# Designing a minibinder against an HTH iclR-type domain

The target is an HTH iclR-type domain-containing protein from Myxococcota.

Target sequence: MTTHKRTTSEEAIALLGSVHELSRANLPIDLGVLAGRLGWGVGRVIRVLSHLEKKGLADRGRCRLSLAGLAVATMLEASRATAAA

Starting binder sequence: RKKRYRRRIRELLDRLARENGGGAAVAEVQTAFDEEEEVTEEELEMLLSFLSAYAKNPNAIISLARYWLSD

Predicted complex (target, then binder):
Amino acid sequence: MTTHKRTTSEEAIALLGSVHELSRANLPIDLGVLAGRLGWGVGRVIRVLSHLEKKGLADRGRCRLSLAGLAVATMLEASRATAAA
Amino acid sequence: RKKRYRRRIRELLDRLARENGGGAAVAEVQTAFDEEEEVTEEELEMLLSFLSAYAKNPNAIISLARYWLSD
Repeated sequence: MTTHKRTTSEEAIALLGSVHELSRANLPIDLGVLAGRLGWGVGRVIRVLSHLEKKGLADRGRCRLSLAGLAVATMLEASRATAAA
Repeated sequence: RKKRYRRRIRELLDRLARENGGGAAVAEVQTAFDEEEEVTEEELEMLLSFLSAYAKNPNAIISLARYWLSD
């Protein structure tokens, strides 16, 4: 049984963004790719991804974000782009 | 029941597109929403809940995401 560990919102936001990048590239959710992009171990990726699924933002069965997950990811991305300008 | 949620979501997305200057983010969500045929009632409810909260205060998206995603 995996040790219960809290997932921070920062971790959830970071993973959500990485999954969104894969989705835009028409690539499936891949734990190894996500781990490499984030600099995390695969176990950490699994924990945070499970958190996103619990929140209804990811759908591992379909290898993508849910509609709500997509909405969160895109609105966050747009906000950062606006602030950078 | 799904038709009611879909109508409400579409209304919110249309309003957000007008009020946010038609940003690419809203268009991406609109496209995905229109293309998705197999959406559960729970997923529609989740999307509606997020869009409703976002529409109330779009400038606080980072705070909203932190709250939405907190454990």

All structures and binding outcomes described here are computational predictions, and none comes from an experiment.

## Helix 4 and its neighbors on helix 3

In round 1, W68F shrinks an aromatic residue on the binder's helix 4 that rests against the target's Leu57. What does the smaller ring do?

The predicted effect is positive, and W68F enters the running best. Phe68 keeps the contact with the target's Leu57, adds packing against Lys55 and hydrogen-bonds to that lysine through its own backbone. Although some packing is lost elsewhere, the compact ring probably lets this end of the helix settle closer.

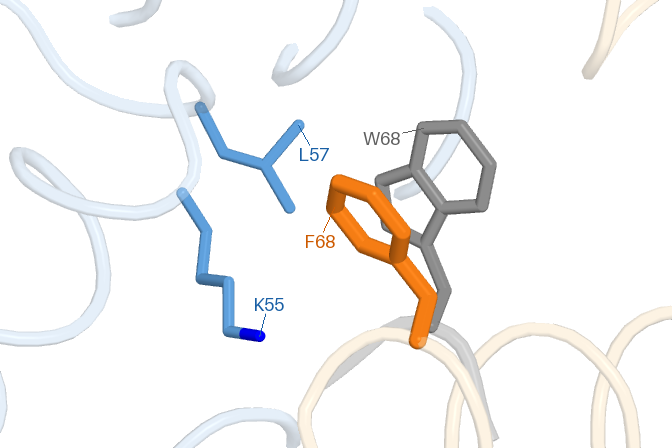
W68F is shown with the old side chain in gray, the new one in orange, and the target's Lys55 and Leu57 in blue. Only one of the repeated predictions is pictured each time, with dashes for its possible hydrogen bonds; a bond that most other predictions lack is treated as absent in the text.

The binder's Ala65, on the same helix, touches the target's Leu76. What happens when round 2 introduces A65K?

The mutation is expected to hurt badly and is dropped. Lys65 reaches the target's Ile13 as well as Leu76, but the binder's Ile61, Ile62 and Arg66 all lose packing. A long, charged side chain between hydrophobic residues likely pushes the helix out of place.

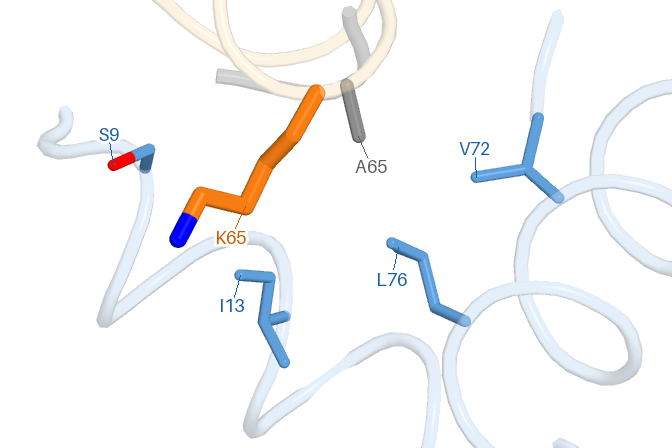
A65K is shown with the target's Ser9, Ile13, Val72 and Leu76.

Round 3 combines E43Q and I61F. Glu43 on helix 3 hydrogen-bonds to the backbone of the target's Leu67, while Ile61 on helix 4 lies against the target's Met75 and Leu76. How does the pair fare?

It is expected to help, and both mutations are carried forward. Gln43 hydrogen-bonds to the target's Ser66 and the backbone of Gly56, Leu67 and Ala68, and Phe61 extends its packing to the target's Val72. An amide can donate hydrogen bonds as well as accept them, and a phenyl ring covers more hydrophobic surface, so either mutation could be responsible.

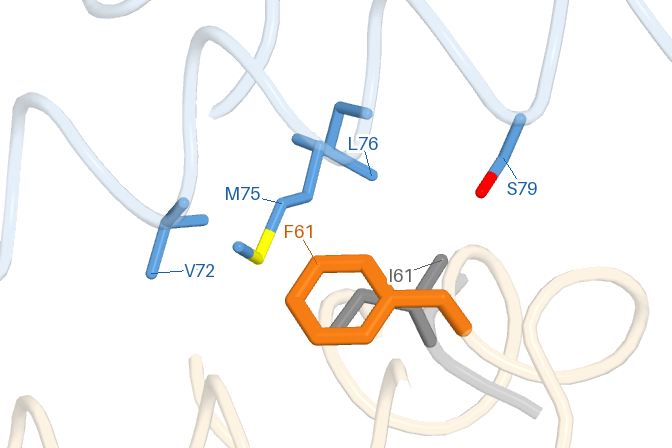
I61F is shown with the target's Val72, Met75, Leu76 and Ser79.

Early in helix 4, the backbone of Pro58 hydrogen-bonds to the target's Ser79. Does P58K, in round 4, make a difference?

The predicted effect is neutral, so proline stays. Lys58 packs against the target's Ser79 in place of the hydrogen bond, while contacts elsewhere come and go. These shifts appear to cancel.

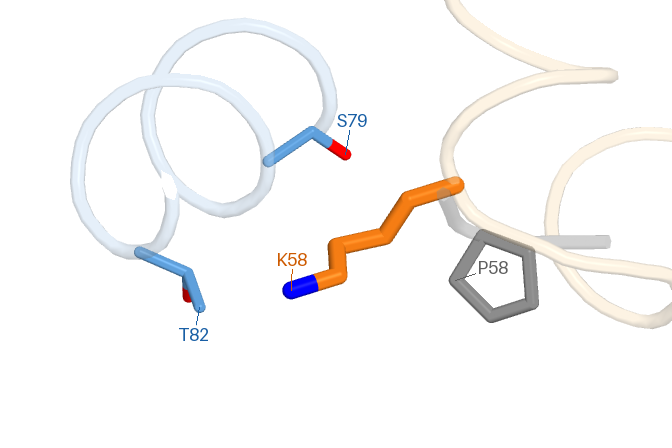
P58K is shown beside the target's Ser79 and Thr82.

Near the end of helix 4, Leu69 nestles among the target's Ser9, Ala12, Lys55 and Leu57, and its backbone hydrogen-bonds to His51. What follows from L69I in round 5?

The predicted effect is negative, and leucine is retained. Ile69 keeps the hydrogen bond but no longer touches the target's Ser9 or Lys55, and the binder's Asp71 loses its bond to the target's Thr7. Isoleucine branches closer to the backbone, a shape that probably fits this site less well.

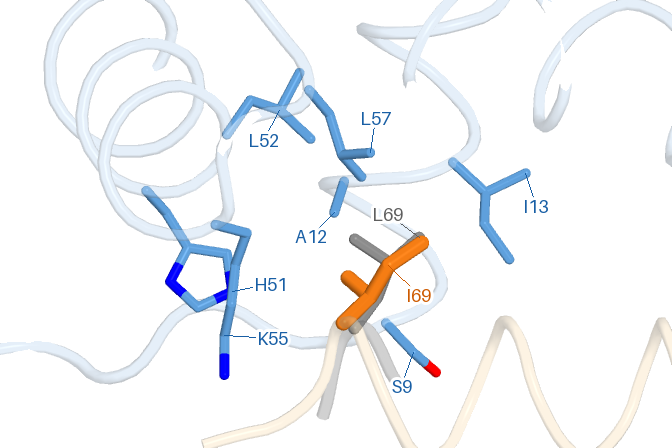
L69I is shown among target residues including Ser9, Ala12, His51, Lys55 and Leu57.

Round 6 makes I62V at a helix 4 position that contacts the target's Leu76, Ser79 and Arg80. How much does one methyl group matter?

The prediction is essentially unchanged, and the running best stands. Val62 touches only the target's Leu76, which suggests that the other contacts contribute little.

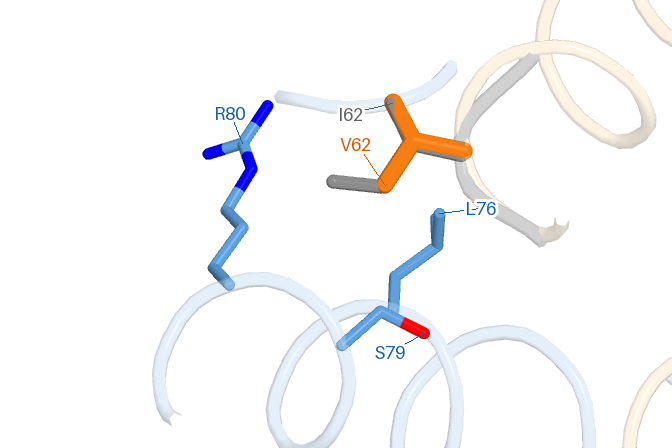
I62V is shown with the target's Leu76, Ser79 and Arg80.

Round 7 brings L51Q, F61R and D71P. Leu51 on helix 3 touches the target's Met75, and Phe61 covers the target's Val72, Met75 and Leu76. The binder's last residue, Asp71, meets the target's Arg6 and His51 and bonds to the backbone of Thr7. What is the combined result?

The predicted effect is strongly negative, and the set is discarded. No reliable bound arrangement emerges, so new contacts cannot be described. Polar and charged groups on a hydrophobic patch are a plausible cause, though the proline may contribute.

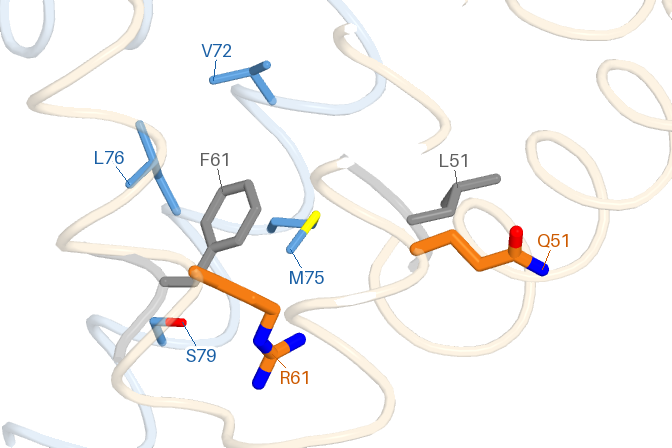
F61R and L51Q are shown with the target's Val72, Met75, Leu76 and Ser79.

## Around helices 2 and 3

Round 8 tries K2R, E28R and F50V. Lys2 on helix 1 has no lasting contact with the target. Glu28 on helix 2 forms a salt bridge with the target's Arg24, hydrogen-bonds to His20 and touches Leu70 and Thr74. Phe50 on helix 3 leans on the target's Val72. Which way does the design move?

These mutations are expected to hurt, and none is kept. Arg2 stays out of the interface and Val50 touches the target's Ala71 and Val72, but Arg28 places a positive charge beside the target's Arg24. Repulsion is the likeliest explanation, although it is not tested alone.

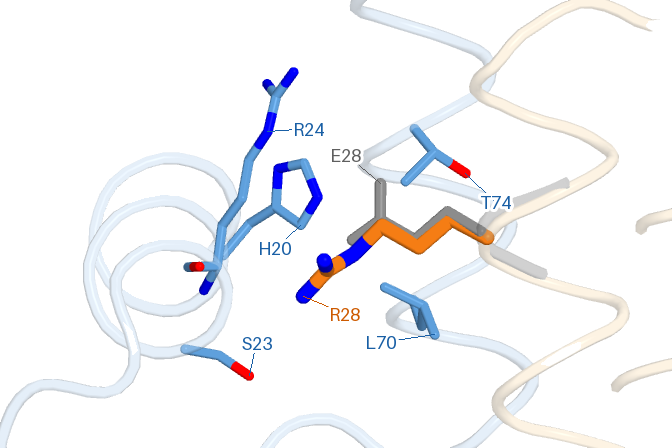
E28R is shown with the target's His20, Ser23, Arg24, Leu70 and Thr74.

In round 9, E28K and F50Y alter the binder's partners for the target's Arg24 and Val72, while F33G removes a helix 2 ring that touches the target's Leu67. What comes of this combination?

It is expected to hurt severely and is set aside, with no dependable placement of the binder. Lysine may repel the target's Arg24, glycine may loosen helix 2, and tyrosine brings a hydroxyl to a nonpolar contact. Their shares cannot be separated.

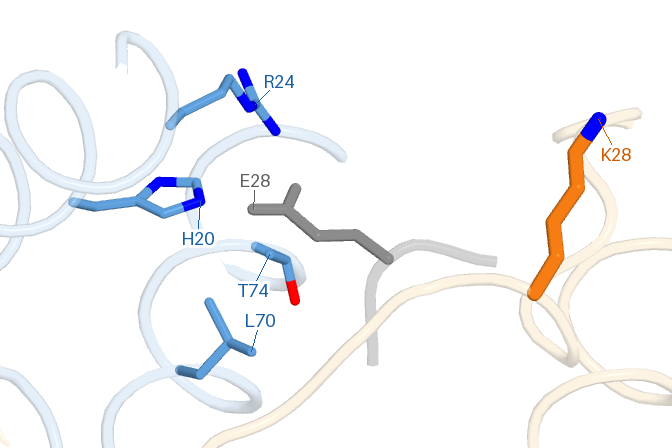
E28K, laid onto the earlier design's pose, is shown with the target's His20, Arg24, Leu70 and Thr74.

The binder's Gln43 hydrogen-bonds to the target's Gly56, Ser66, Leu67 and Ala68, and further along helix 3, Leu51 meets the target's Met75. What do Q43T and L51F do in round 10?

Their predicted effect is negative, leaving the running best as it is. Phe51 touches the target's Ala71 as well as Met75, but Thr43 only grazes the target's Ala68. Threonine is probably too short to rebuild glutamine's hydrogen bonds, though the added ring could also disturb its neighbors.

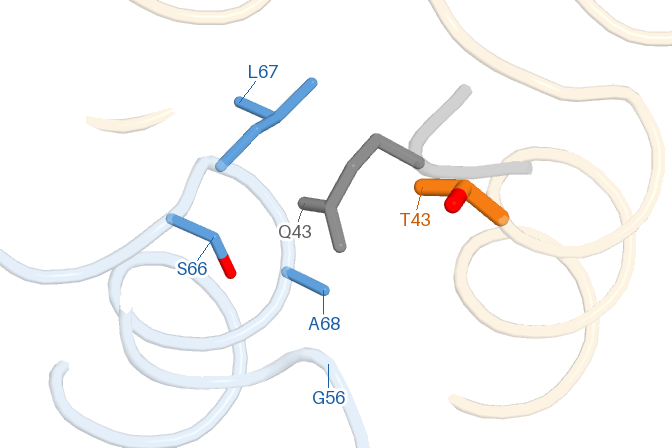
Q43T is shown with the target's Gly56, Ser66, Leu67 and Ala68.

Round 11 joins E28K, M46F and F61L. Glu28 pairs with the target's Arg24, Met46 on helix 3 lies over the target's Gly56 and Ala68, and Phe61 spans the target's Val72, Met75 and Leu76. How does the prediction respond?

The effect is predicted to be negative, so the mutations are dropped. Lys28 sits near the like charge of the target's Arg24, Phe46 trades the target's Gly56 for Leu57, and Leu61 no longer reaches the target's Val72. The binder's Gln43 also loses much of its hydrogen bonding. Repulsion is again a suspect, but any of these changes could matter.

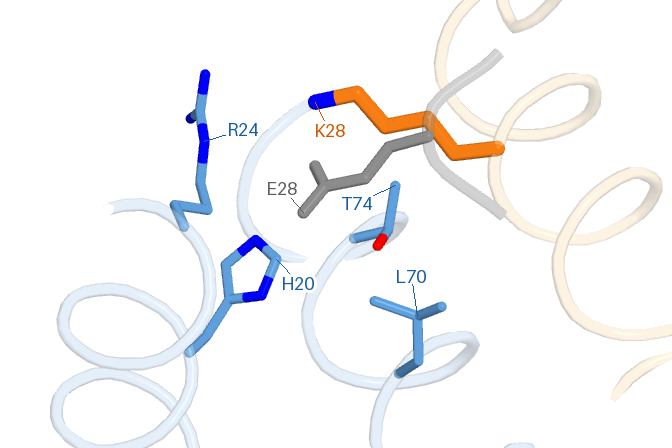
E28K is shown with the target's His20, Arg24, Leu70 and Thr74.

Round 12 makes F33L alone, where helix 2 meets the target's Leu67. What happens when an aliphatic side chain replaces the ring?

Little change is predicted, and phenylalanine stays. Leu33 merely brushes the target's Leu67, so close packing by an aromatic ring seems dispensable here.

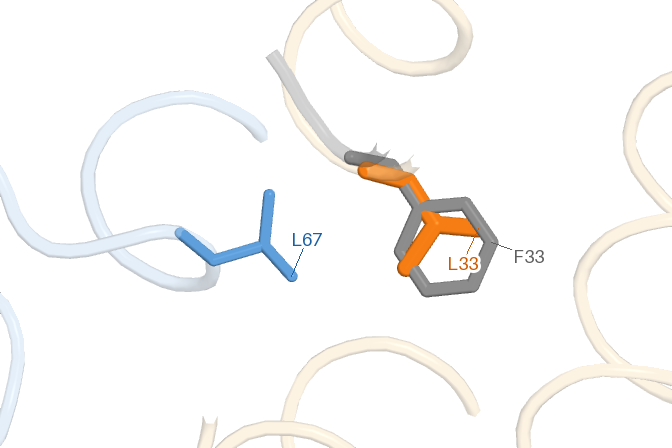
F33L is shown beside the target's Leu67.

Gln30 on helix 2 has no consistent partner on the target, while Tyr54 on helix 3 rests on the target's Met75. How do Q30R and Y54F fare in round 13?

They are expected neither to help nor to hurt, and are not adopted. Arg30 finds no steady partner either, and Phe54 touches the target's Met75 and Ala78. The tyrosine hydroxyl appears unimportant.

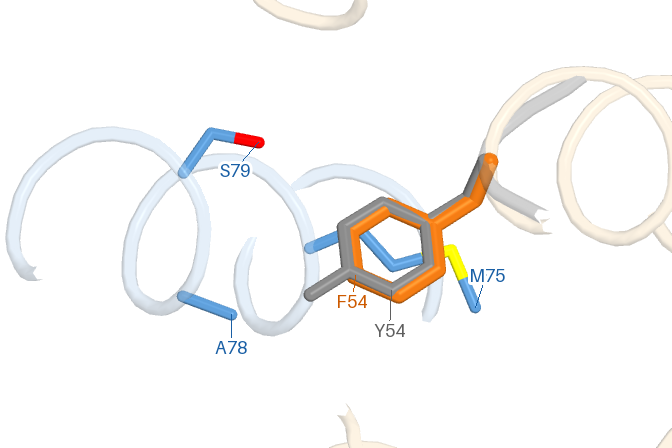
Y54F is shown with the target's Met75, Ala78 and Ser79.

## Across the helices and loops

Round 14 combines Y54M, I62V and L69Y. Tyr54 contacts the target's Met75, Ile62 the target's Leu76, Ser79 and Arg80, and Leu69 the target's Ser9, Ala12, His51, Lys55 and Leu57. What is the outcome?

A large negative effect is predicted, and the variant is discarded. Its binding position is too uncertain to read contacts from. Since I62V alone is neutral, suspicion falls on fitting a bulky tyrosine at position 69, losing the ring at position 54, or both.

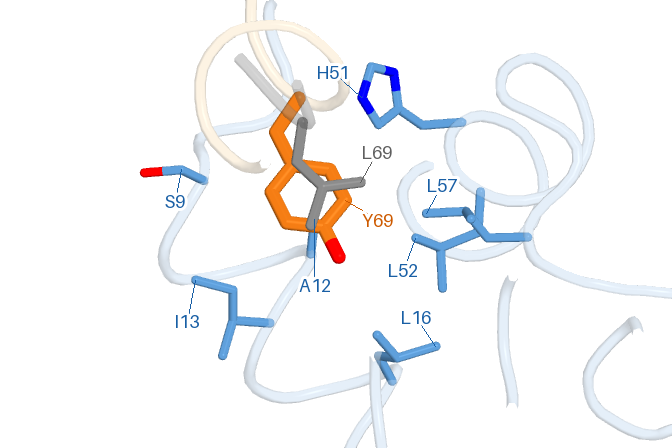
L69Y is shown among target residues including Ser9, Ala12, Ile13, His51 and Leu57.

Round 15 combines V29T, I62V and D71Q. Val29 on helix 2 contacts the target's Ala71 and Thr74, Ile62 the target's Leu76, Ser79 and Arg80, and Asp71 the target's Arg6, Thr7 and His51. Where does this leave the design?

The predicted effect is positive, and all three join the running best. Thr29 keeps the target's Ala71, while Val62 and Gln71 only skim the surface. Elsewhere, the binder's Ala25 gains a backbone hydrogen bond to the target's Thr74 and packing against Met75, and the binder's Arg66 reaches the target's Ile13. Other contacts disappear, however, so the gain has no clear structural explanation and cannot be assigned to one mutation.

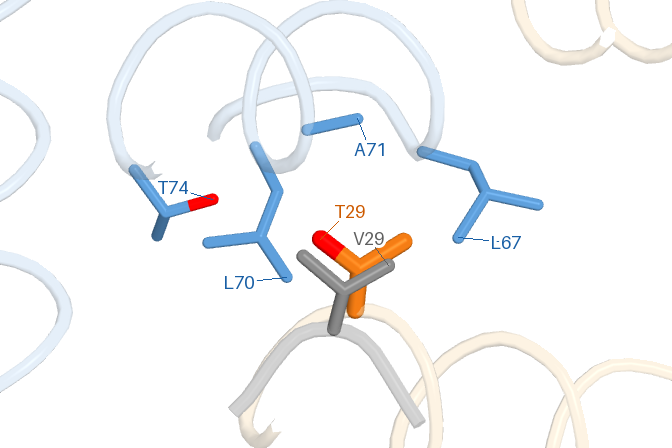
V29T is shown with the target's Leu67, Leu70, Ala71 and Thr74.

Round 16 tests Q30R, V39A and M46L. Gln30 has no regular contact, the loop residue Val39 touches the target's Leu67, and Met46 covers the target's Gly56 and Ala68. Does the balance shift?

The predicted effect is neutral, and the running best is unchanged. Arg30 remains unpartnered, Ala39 hardly reaches the target's Leu67, and Leu46 keeps methionine's contacts. New packing elsewhere may offset the losses, which include some hydrogen bonding by the binder's Gln43.

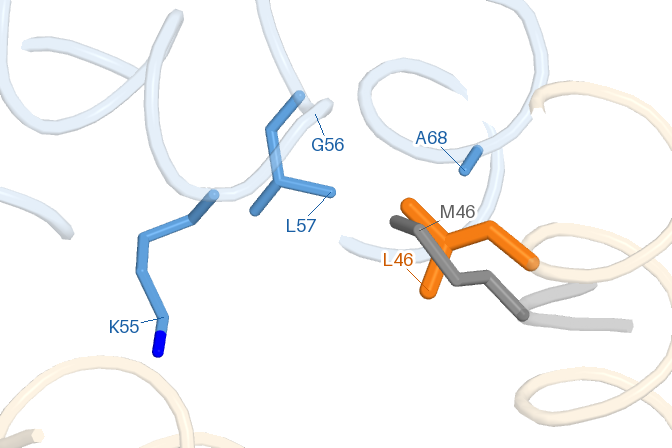
M46L is shown with the target's Lys55, Gly56, Leu57 and Ala68.

In round 17, Y54A replaces the helix 3 ring that lies on the target's Met75. How does a methyl group compare?

The mutation is expected to hurt, so tyrosine remains. Ala54 scarcely touches the target's Met75, and the binder's Ala25 loses its contact with that residue. Given that phenylalanine is tolerated, the ring's coverage of the methionine is probably what counts.

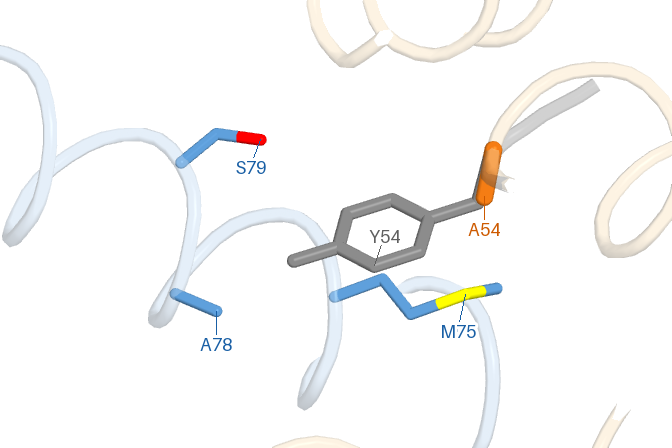
Y54A is shown with the target's Met75, Ala78 and Ser79.

Round 18 groups M46L, P58K and L69I. Met46 touches the target's Gly56 and Ala68, and Pro58 now only grazes the target's Ser79. Leu69 sits against the target's Ser9 and Ala12, with a backbone hydrogen bond to His51. What do they do together?

The predicted effect is negative, and none is carried forward. Leu46 keeps only the target's Ala68, Lys58 brushes the target's Ser79 and Thr82, and Ile69 exchanges the target's Ala12 for Leu57. L69I is the probable cause, since it is also unfavorable alone, whereas the other two appear in neutral rounds.

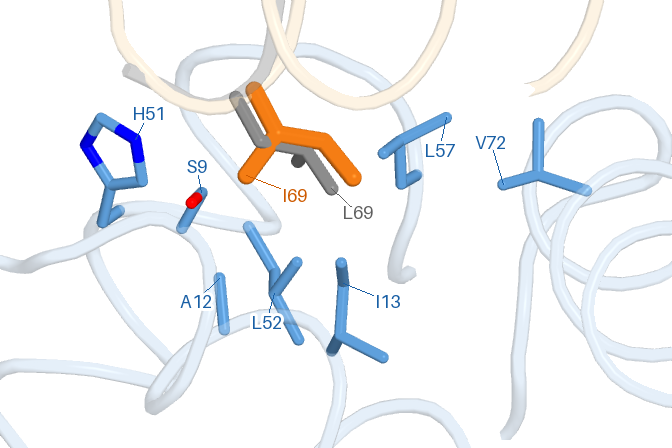
L69I is shown among target residues including Ser9, Ala12, His51 and Leu57.

## The whole interface

The overall best is the design from round 15, which carries V29T, E43Q, I61F, I62V, W68F and D71Q. It is predicted to be far better than the start, and its interface is modelled with confidence.

Final binder sequence: RKKRYRRRIRELLDRLARENGGGAAVAETQTAFDEEEEVTEEQLEMLLSFLSAYAKNPNAFVSLARYFLSQ

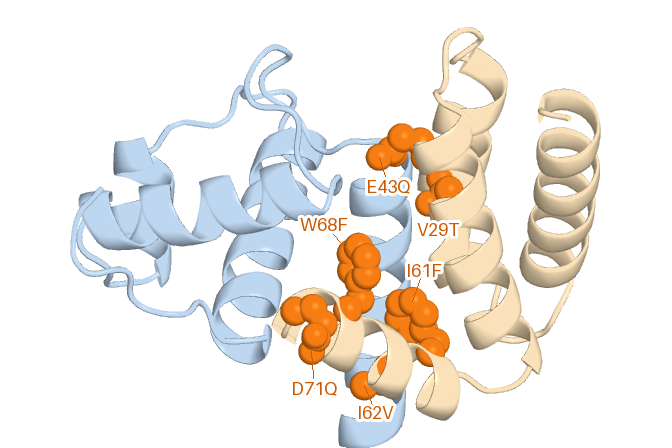
The final complex is shown with the target in pale blue, the binder in pale orange, and side chains that differ from the start as orange spheres.

The predictions favor a binder that covers the target's Val72, Met75 and Leu76 with large hydrophobic side chains, here the binder's Phe50, Leu51, Tyr54 and Phe61. Either tyrosine or phenylalanine serves at position 54. At the end of helix 4, shape matters: phenylalanine is preferred to tryptophan at 68, against the target's Lys55 and Leu57, and leucine to isoleucine at 69, against the target's Ser9 and Ala12.

They also favor an acidic residue at binder position 28, facing the target's His20 and Arg24, and a glutamine at 43 that can reach the target's backbone around Leu67. The evidence for both comes from combined mutations. Binder positions 30, 58 and 62 tolerate the substitutions tried, and position 33 accepts leucine.

The clearest things to avoid in the binder are lysine in place of the small Ala65, alanine at 54 and isoleucine at 69. With less certainty, the predictions also disfavor a positive charge at 28, a short side chain at 43, tyrosine at 69, and polar or charged groups over the target's Met75 patch.